Designing an antibody Fv against a nuclear receptor protein

The target is a nuclear receptor domain-containing protein from Protostomia, possibly a single domain of it.

Target sequence: MPRQSSEKICRVCGDIATGNHYGVTSCDGCRGFFKRSIRRNLNYKCKESNACPVDIARRNQCQACRFRRCLAVQMNRNGFLFVI

Starting antibody Fv: VH: EVQLVQSGAEVKKPGESLNISCKASGYSFTNHRIAWVRQLPGKGLEWMGIILTRKNAVRYSPSFQGQVTISADKSISTAYLQWRSLKASDSAVYYCARTWGGGINFALWGRGTLVTVSS VL: QSVLTQPPSVSGAPGQRVTISCAGSSSNINDFAYFYWYQQLPGTAPKLLIYGNRPGDSGVPDRFSGSKSGTSASLAITGLQAEDEADYYCQSEDLSSDEYAVFGTGTKVTVL

Here is the predicted structure of the unmutated complex.
């Protein structure tokens, strides 16, 4: 039986997922971003309209919208429940 | 300028194969995902699946898993929807659409490809 | 399977306000999910009308607005015009399965 790659898509930015991180299929970039966000500073501000694109090319352009997307797909760590 | 150009209408018989295409222009093909959406005559929109064009990573709707093949050729910025064996119930309009980000939201649509399957 | 339920039709006179409901369930759609709305004019491809809480593009008139309450969403059209006569679909993500998108059942808007 031929081996078939069952690659999954990052629920945050649409990049190739590397696994389940914080309860969500996600890439290493969004894993690291979420980790830093819950450890450092959760008060990001969007300079646009709170709906910036979060895709491979633009995921670093608005931290607020990237974090909002992380929450929308229910990224969390046991004991870290963030409500906006 | 940014557009998705779909292949033309198809008239087919049951049992025949079909490969319809969606060619992207005006943007970086590998930085976005392409979804396929079916609309049966007089009915609503049905999401069929989505492909990350950079790696040919595909996620199918359970209703369409095993029914079609979604693929892409990044050298020509084209996504494909393919049937091995068409049924009369496959008669529909098929849209390709580009998503924004990690969510499935369809900001850019092709004009649709009408597929008619009849004996 | 996941379904977003919309009324089959709504109608209004020119200048009036109409709303279209879109109801999901907590087992399918979470409180943080964005809702998207599409307009499909007869014989044409759908067009993204509302993305989250903002217009899908700069050409969308201000009289279209979206709102969300928990797992449900609503599209409002104020100042109803003849050109608004179309089919409207809501869409969100289904988090209870591997499916990423789920469309609403669709609503035909009729301008009287």
């Amino acid at each position: 039986m031929p081996r078939q790659s069952s690659e999954k898509i990052c629920r945050v930015c649409g990049d190739i997922a590397t696994g389940n991180h914080y309860g969500v299929t996600s890439c290493d970039g969004c894993r690291g971003f979420f980790k830093r966000s819950i450890r450092r500073n959760l008060n990001y501000k969007c300079k646009e309209s709170n709906a910036c694109p979060v895709d491979i090319a633009r995921r670093n352009q608005c931290q607020a919208c990237r974090f909002r997307r992380c929450l929308a797909v229910q990224m969390n760590r046991n004991g870290f429940l963030f409500v906006i | 300028e940014v557009q998705l150009v779909q292949s033309g209408a198809e008239v087919k018989k049951p049992g025949e194969s079909l490969n319809i295409s969606c060619k992207a222009s005006g943007y970086s093909f590998t930085n976005h995902r392409i979804a396929w959406v079916r609309q049966l005559p007089g009915k609503g929109l049905e999401w069929m699946g989505i492909i990350l064009t950079r790696k040919n990573a595909v996620r199918y709707s359970p209703s369409f898993q095993g029914q079609v093949t979604i693929s892409a050729d990044k050298s020509i910025s084209t996504a494909y929807l393919q049937w091995r064996s068409l049924k009369a119930s496959d008669s529909a309009v098929y849209y390709c659409a580009r998503t924004w980000g990690g969510g499935i939201n369809f900001a850019l649509w092709g004009r649709g490809t009408l597929v008619t399957v009849s004996s | 399977q996941s379904v977003l339920t919309q009324p089959p039709s709504v109608s209004g006179a020119p200048g009036q306000r109409v709303t279209i409901s879109c109801a999901g369930s907590s087992s399918n759609i979470n409180d943080f999910a964005y809702f998207y709305w599409y307009q499909q004019l007869p014989g044409t491809a759908p067009k993204l009308l509302i993305y989250g809480n903002r217009p899908g593009d700069s050409g969308v008139p201000d009289r279209f607005s979206g709102s969300k309450s928990g797992t449900s969403a609503s599209l409002a059209i104020t100042g109803l015009q003849a050109e608004d006569e179309a089919d409207y679909y809501c869409q969100s993500e289904d988090l209870s399965s591997d499916e990423y998108a789920v469309f609403g059942t669709g609503t035909k808007v009729t301008v009287l």

The site consists mostly of loops, around Gln4 to Ile16 and Ser49 to Arg58, together with a helix bearing Arg68, Arg69, Leu71 and Ala72. Target residues have no prefix, while H: and L: mark the binder's heavy and light chains, each numbered sequentially. All structures and effects on binding described here are inferred by computation, not observed. Each mutant is compared with the parent, the best design so far, and its replacements are kept only if it ranks better.

What does H:Gly102Leu do?

The mutant ranks worse. In the parent, this CDR-H3 glycine hydrogen-bonds through its backbone to Arg69 and to the backbones of Val12 and Val54. With leucine, the binder cannot be placed reliably on the target. Such a close backbone approach probably leaves little room for a side chain.

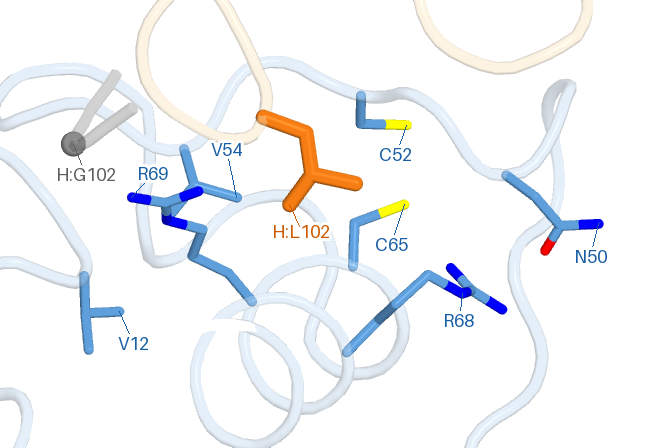
H:Gly102Leu is overlaid on the parent's pose near Val12, Val54 and Arg69, with the old residue gray, the new one orange and target residues blue. Dashes in these pictures mark polar contacts in a single prediction; a bond that most other predictions lack is treated as absent in the text.

How do H:Arg33Gly and L:Tyr36Phe fare together?

They rank worse, and the modelled complex is uncertain. H:Arg33 rests against Ile9 and Gly14, whereas L:Tyr36 has no consistent target contact. Glycine would leave that patch uncovered, a plausible cost, though the lost tyrosine hydroxyl could also matter within the antibody.

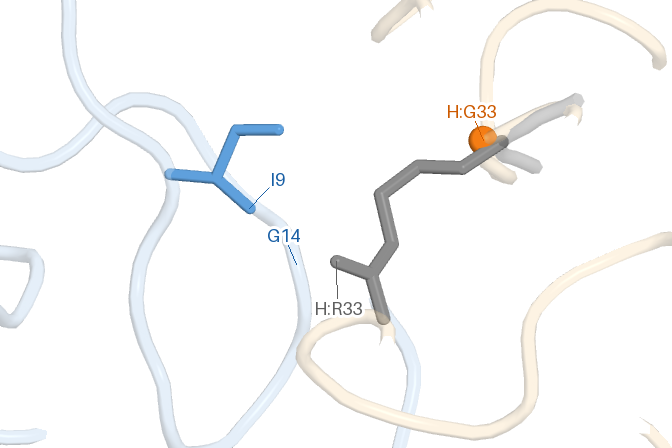
H:Arg33Gly is shown with Ile9 and Gly14.

What comes of pairing H:Leu52Asn with L:Phe32Thr?

This pair ranks worse. The parent's leucine lies against Ile9, Asp15 and Ile16, and its phenylalanine against Leu71 and Ala72. Both replacements bring more polar groups to largely nonpolar surfaces, which may be why no dependable binding arrangement is predicted.

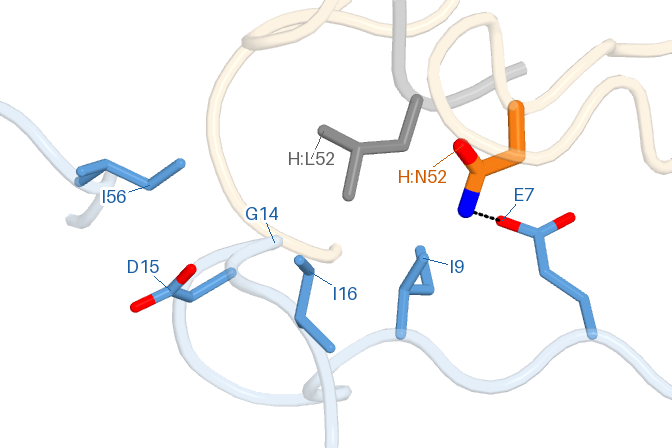
H:Leu52Asn appears beside Ile9, Asp15 and Ile16.

What about H:Gly101Ile, H:Gly102Asp and L:Arg54Lys?

The combination ranks worse and has no trustworthy placement. H:Gly101 skims Val12 to Gly14, Val54 and Asp55, right beside the backbone bonds of H:Gly102. L:Arg54 leans on Ala51 and hydrogen-bonds to its backbone. Crowding at the glycines is a likely cause, but the shorter lysine may contribute.

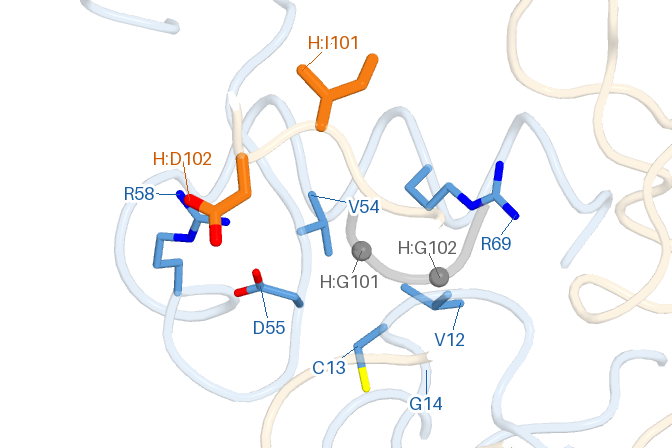
H:Gly101Ile and H:Gly102Asp are overlaid on the parent's pose near Val12, Val54 and Arg69.

Where does a mutant with H:Arg33Tyr, H:Leu52His and L:Tyr34Phe stand?

It ranks worse than the parent, in which both heavy-chain residues meet Ile9 and L:Tyr34 lies along Arg68. Two rigid rings may fit poorly around Ile9, but the mutant's predicted structure is too uncertain to single out a cause.

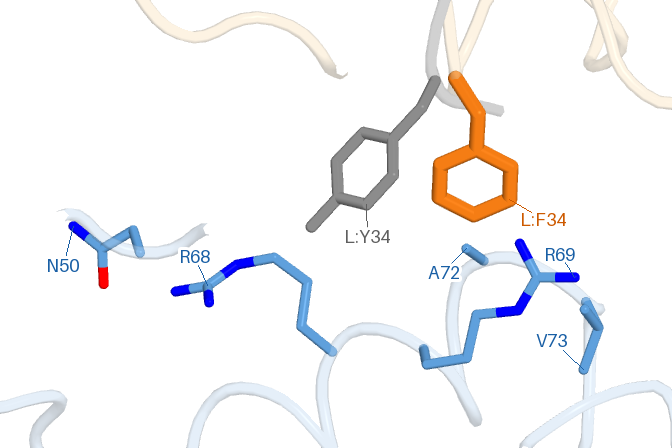
L:Tyr34Phe is superimposed on the parent's pose beside Asn50, Arg68 and Arg69.

What happens with H:Gly102Arg and L:Tyr100Leu?

The result ranks worse, with no clear position on the target. Arginine brings bulk and positive charge to a backbone contact next to Arg69, so both crowding and repulsion are plausible. Leucine also removes the light-chain ring that rests on Arg11.

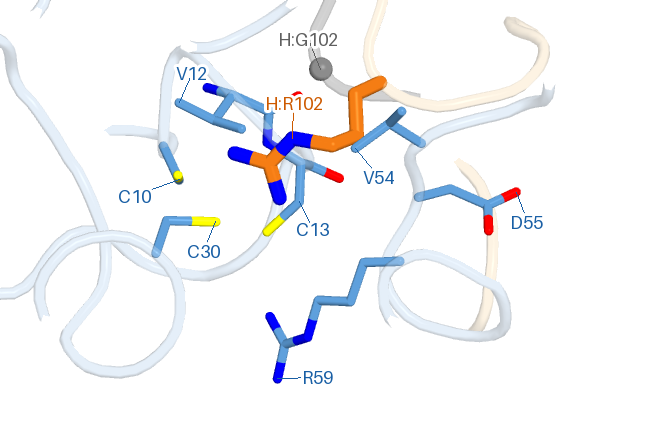
H:Gly102Arg is overlaid on the parent's pose among Val12, Cys13, Val54 and Asp55.

How does the design respond to L:Tyr51Val and L:Glu93Arg?

It ranks worse and no longer docks convincingly. In the parent, L:Tyr51 covers Ala51 and L:Glu93 forms a salt bridge with Arg69. Reversing that charge would set one arginine against another, an appealing explanation, although the smaller valine may share the blame.

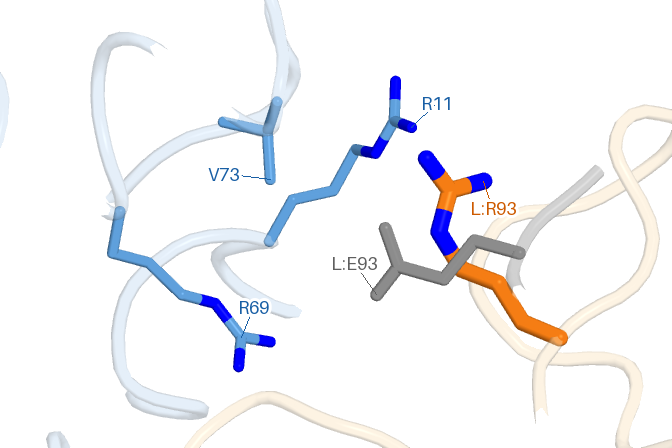
L:Glu93Arg is shown with Arg11, Arg69 and Val73.

What does L:Tyr100Phe do alone?

It ranks about level with the parent and is not kept. Tyrosine lies against Arg11, while phenylalanine makes no lasting contact. Packing of H:Arg59 on Lys8 and L:Tyr34 on Arg68 also disappears. These contacts, and the hydroxyl, seem to contribute little in this parent.

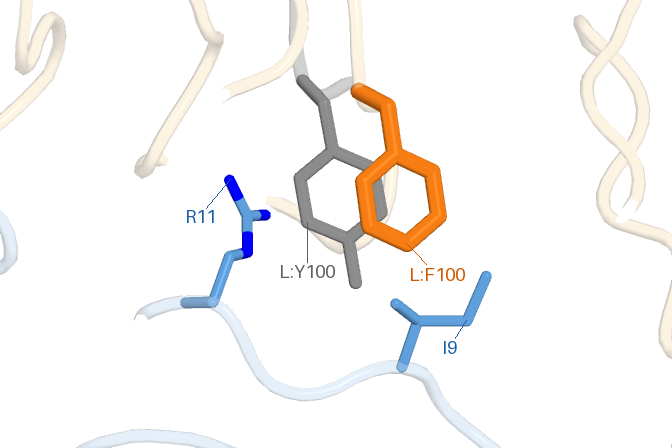
L:Tyr100Phe appears beside Ile9 and Arg11.

How do H:Gly102Gln and L:Asn30Phe compare with the parent?

They rank worse, leaving the complex poorly defined. Phenylalanine cannot reproduce the hydrogen bond from L:Asn30 to the Ala72 backbone. Glutamine joins leucine, aspartate and arginine in faring poorly in place of H:Gly102, suggesting a limit on space or backbone shape, though only leucine is tested alone.

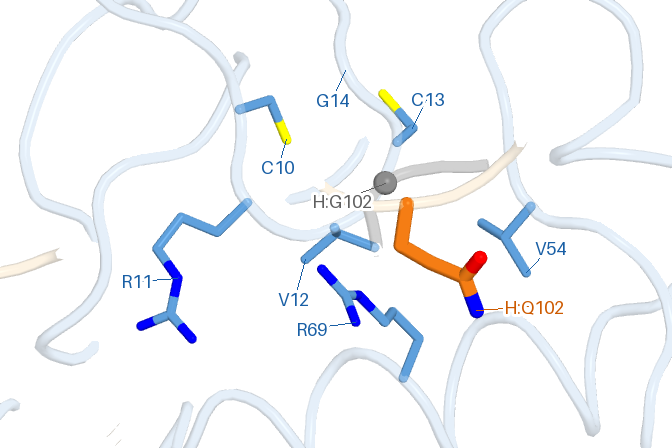
H:Gly102Gln is drawn among Val12, Cys13, Val54 and Arg69.

What is the effect of H:Leu52Asn by itself?

The mutant ranks worse, and its placement is unreliable. This replacement is therefore harmful even without L:Phe32Thr. Asparagine is close to leucine in size, but its amide is presumably a poor partner for the hydrocarbon side chains of Ile9 and Ile16.

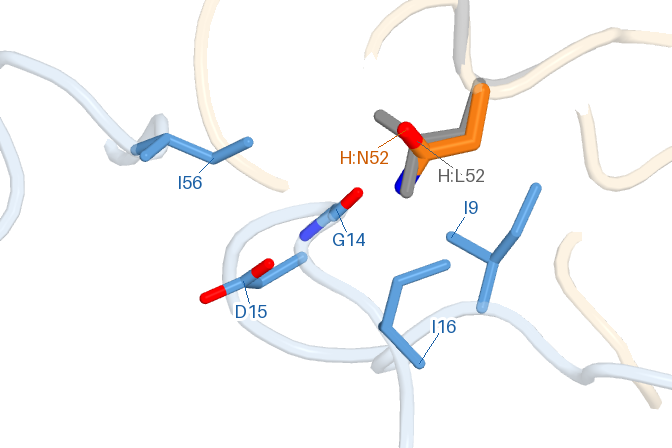
H:Leu52Asn is superimposed on the parent's pose near Ile9, Asp15 and Ile16.

What follows from H:Trp100Ser?

This mutant ranks better and becomes the parent. Tryptophan sits against Pro53, whereas serine only grazes Asp55 and Arg58. Elsewhere, H:Val58 gains a backbone hydrogen bond with Ser5, H:Tyr60 meets Pro2 and L:Tyr34 meets Arg69, while hydrogen bonds to Val54 and Ala72 drop out. Serine adds little itself, so removing the large ring may let the binder settle differently.

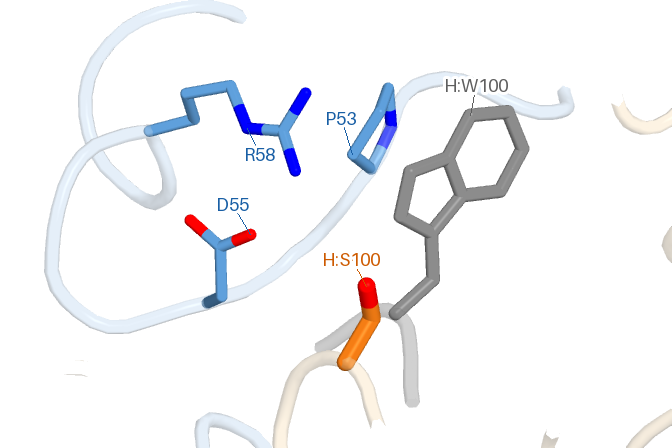
H:Trp100Ser is shown with Pro53, Asp55 and Arg58.

How do L:Phe32Tyr, L:Phe35Val and L:Glu93Asp fare?

Together they rank better, and all are carried forward. L:Phe32 has no regular contact in this parent, but tyrosine lies against Arg68, Leu71, Ala72 and Ile84 and hydrogen-bonds to the Ile84 backbone. The shorter aspartate keeps the Arg69 salt bridge and adds one with Arg11. Neither L:Phe35 nor its valine consistently touches the target, and L:Asn30 regains its bond to Ala72. Helix coverage and charge pairing could both help, but their effects cannot be separated.

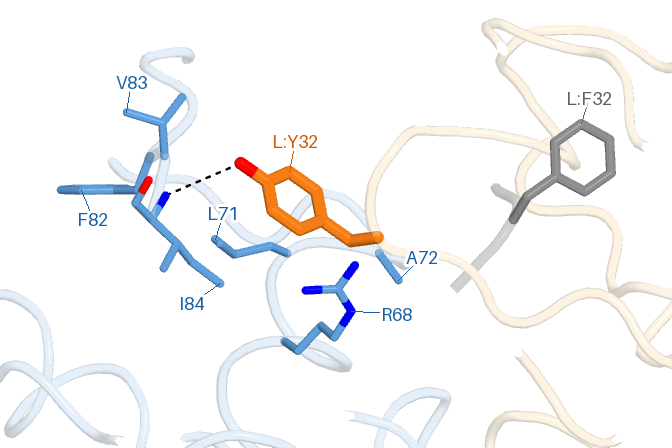
L:Phe32Tyr appears near Arg68, Leu71, Ala72 and Ile84, with the old binder overlaid on the new pose.

What about H:Arg33Leu with H:Gly103Pro?

The pair ranks better, giving a new parent. Leucine preserves the contact with Ile9 and Gly14 without arginine's charge. Where H:Gly103 only brushes the target, proline nestles against Val12, Cys13 and Arg69, and its ring may also stiffen CDR-H3. Either replacement could be responsible, since both put compact nonpolar side chains against the same target loop.

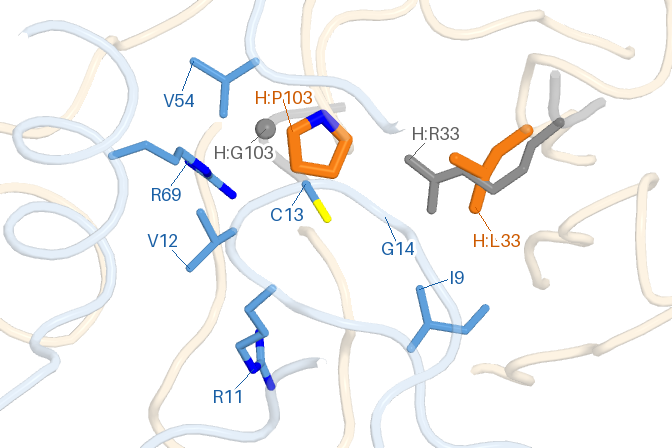
H:Arg33Leu and H:Gly103Pro are drawn with Ile9, Val12, Cys13, Gly14 and Arg69.

What do H:Leu52Trp, H:Ile104Leu and L:Tyr100Ser do together?

This mutant ranks far worse. Tryptophan touches Ile16 and Ile56 where leucine touches Asp15 and Ile16, and nearby H:Arg54 loses its salt bridge with Asp15. Serine gives up the tyrosine's packing on Ile9 and a backbone hydrogen bond to Arg11, while H:Ile104Leu removes a faint contact with Arg69. The bulky indole may displace CDR-H2 as serine uncovers Ile9, and new contacts with Lys8 and Arg58 evidently do not compensate.

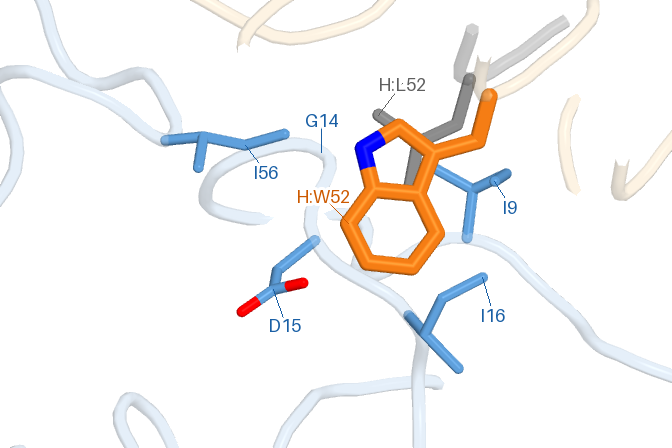
H:Leu52Trp is shown beside Asp15, Ile16 and Ile56.

Where do H:Arg59Asn and H:Pro103Phe leave the design?

It ranks about the same, so the parent stays. Asparagine trades arginine's hydrogen bond to the Glu7 backbone for one to the Ile9 backbone and rests on Lys8. Phenylalanine still meets Arg69 but reaches Cys52, Pro53 and Val54 instead of Val12 and Cys13. Both exchanges may be neutral, or one may offset the other.

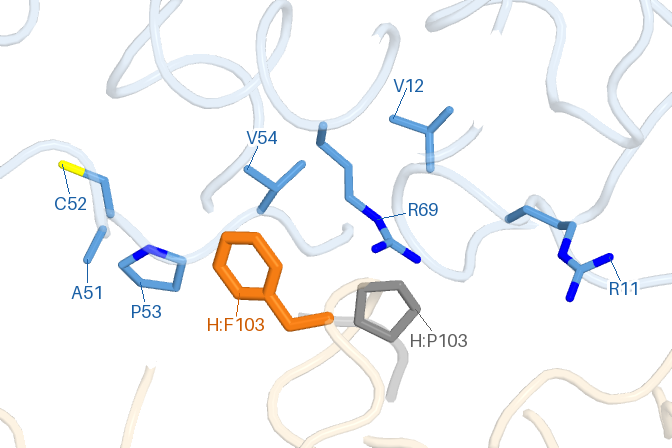
H:Pro103Phe appears among Val12, Cys52, Pro53, Val54 and Arg69.

What comes of H:Ala57Ile and L:Glu99Ser?

They rank better and both enter the parent. Alanine reaches only Glu7, while the larger, branched isoleucine spans Glu7, Lys8, Ile9 and Ile16. Serine retains glutamate's backbone hydrogen bond to Arg11, and L:Tyr51 gains a bond to the Ala51 backbone. Fuller nonpolar packing is the most visible explanation, although neither replacement is tested separately.

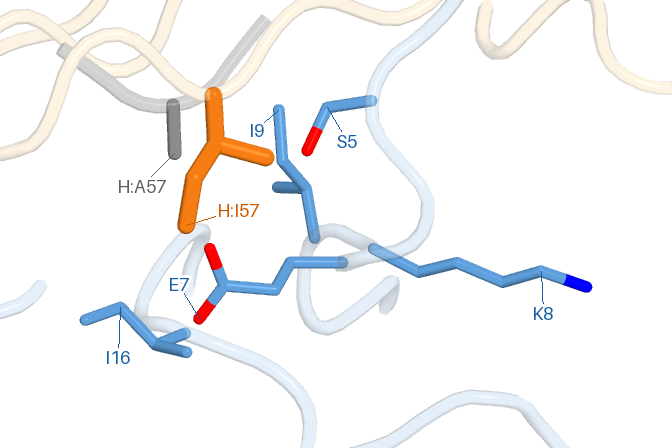
H:Ala57Ile is drawn with Glu7, Lys8, Ile9 and Ile16.

How does a mutant with L:Tyr32Leu and L:Ser99Arg compare?

It ranks worse. The direct contacts do not explain this, since leucine still meets Leu71 and Ala72, and the backbone bonds to Arg68 and Arg11 persist. Elsewhere, hydrogen bonds to Gln74 and Ala51 vanish while contacts with Gln4 appear. Added positive charge near Arg11 or loss of the aromatic ring might be the cost.

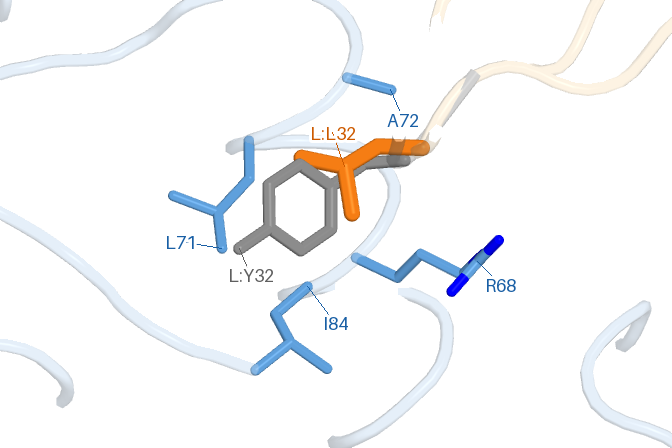
L:Tyr32Leu is shown beside Arg68, Leu71 and Ala72.

What happens with H:Ile50Glu, L:Arg54Ile and L:Leu95Arg?

The combination ranks far worse. Glutamate, like isoleucine, only just reaches Ile9, and may bury a charge there. L:Arg54Ile exchanges a hydrogen bond to Ser49 for simple packing and loses Ala51. L:Arg95 hydrogen-bonds to the backbones of Gly23 and Val73 but gives up leucine's contact with Arg11, which now lies near the like-charged H:Arg59. Poorly placed charges may outweigh the new bonds, with no single replacement clearly at fault.

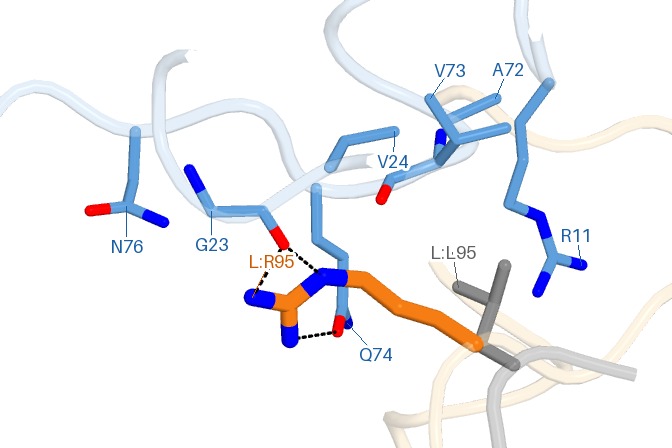
L:Leu95Arg appears with Arg11, Gly23, Val73 and Gln74.

Which design ranks best overall?

It carries H:Arg33Leu, H:Ala57Ile, H:Trp100Ser, H:Gly103Pro, L:Phe32Tyr, L:Phe35Val, L:Glu93Asp and L:Glu99Ser. It ranks far better than the start, and its interface is predicted with confidence.

Final sequence: VH: EVQLVQSGAEVKKPGESLNISCKASGYSFTNHLIAWVRQLPGKGLEWMGIILTRKNIVRYSPSFQGQVTISADKSISTAYLQWRSLKASDSAVYYCARTSGGPINFALWGRGTLVTVSS VL: QSVLTQPPSVSGAPGQRVTISCAGSSSNINDYAYVYWYQQLPGTAPKLLIYGNRPGDSGVPDRFSGSKSGTSASLAITGLQAEDEADYYCQSDDLSSDSYAVFGTGTKVTVL

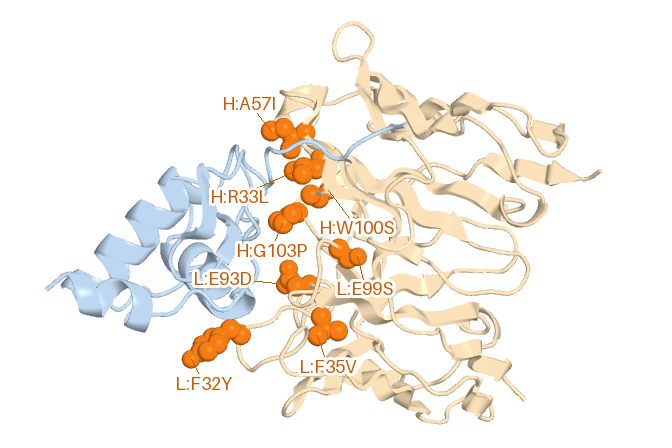
The whole final complex shows the target in pale blue and the binder in pale orange, with side chains that differ from the start as orange spheres.

What does this target want from a binder?

The predictions favor medium-sized nonpolar side chains around Ile9, Gly14 and Ile16, supplied by H:Leu33, H:Leu52 and H:Ile57, with H:Arg54 pairing with Asp15 alongside. In CDR-H3 they favor the small H:Ser100, glycine at H:102 for a close backbone approach, and a ring such as proline at H:103. On the light chain, the preferred design has L:Tyr32 on the helix, an acid at L:93 facing Arg69, L:Arg54 bonding to Ser49, and L:Leu95 and L:Tyr100 against Arg11.

The clearest things to avoid are a bulky residue in place of H:Gly102, asparagine at H:52 and tryptophan at H:100. Less directly, the combined mutants argue against large rings at H:52, an acid at H:50 and extra positive charge near Arg11 and Arg69.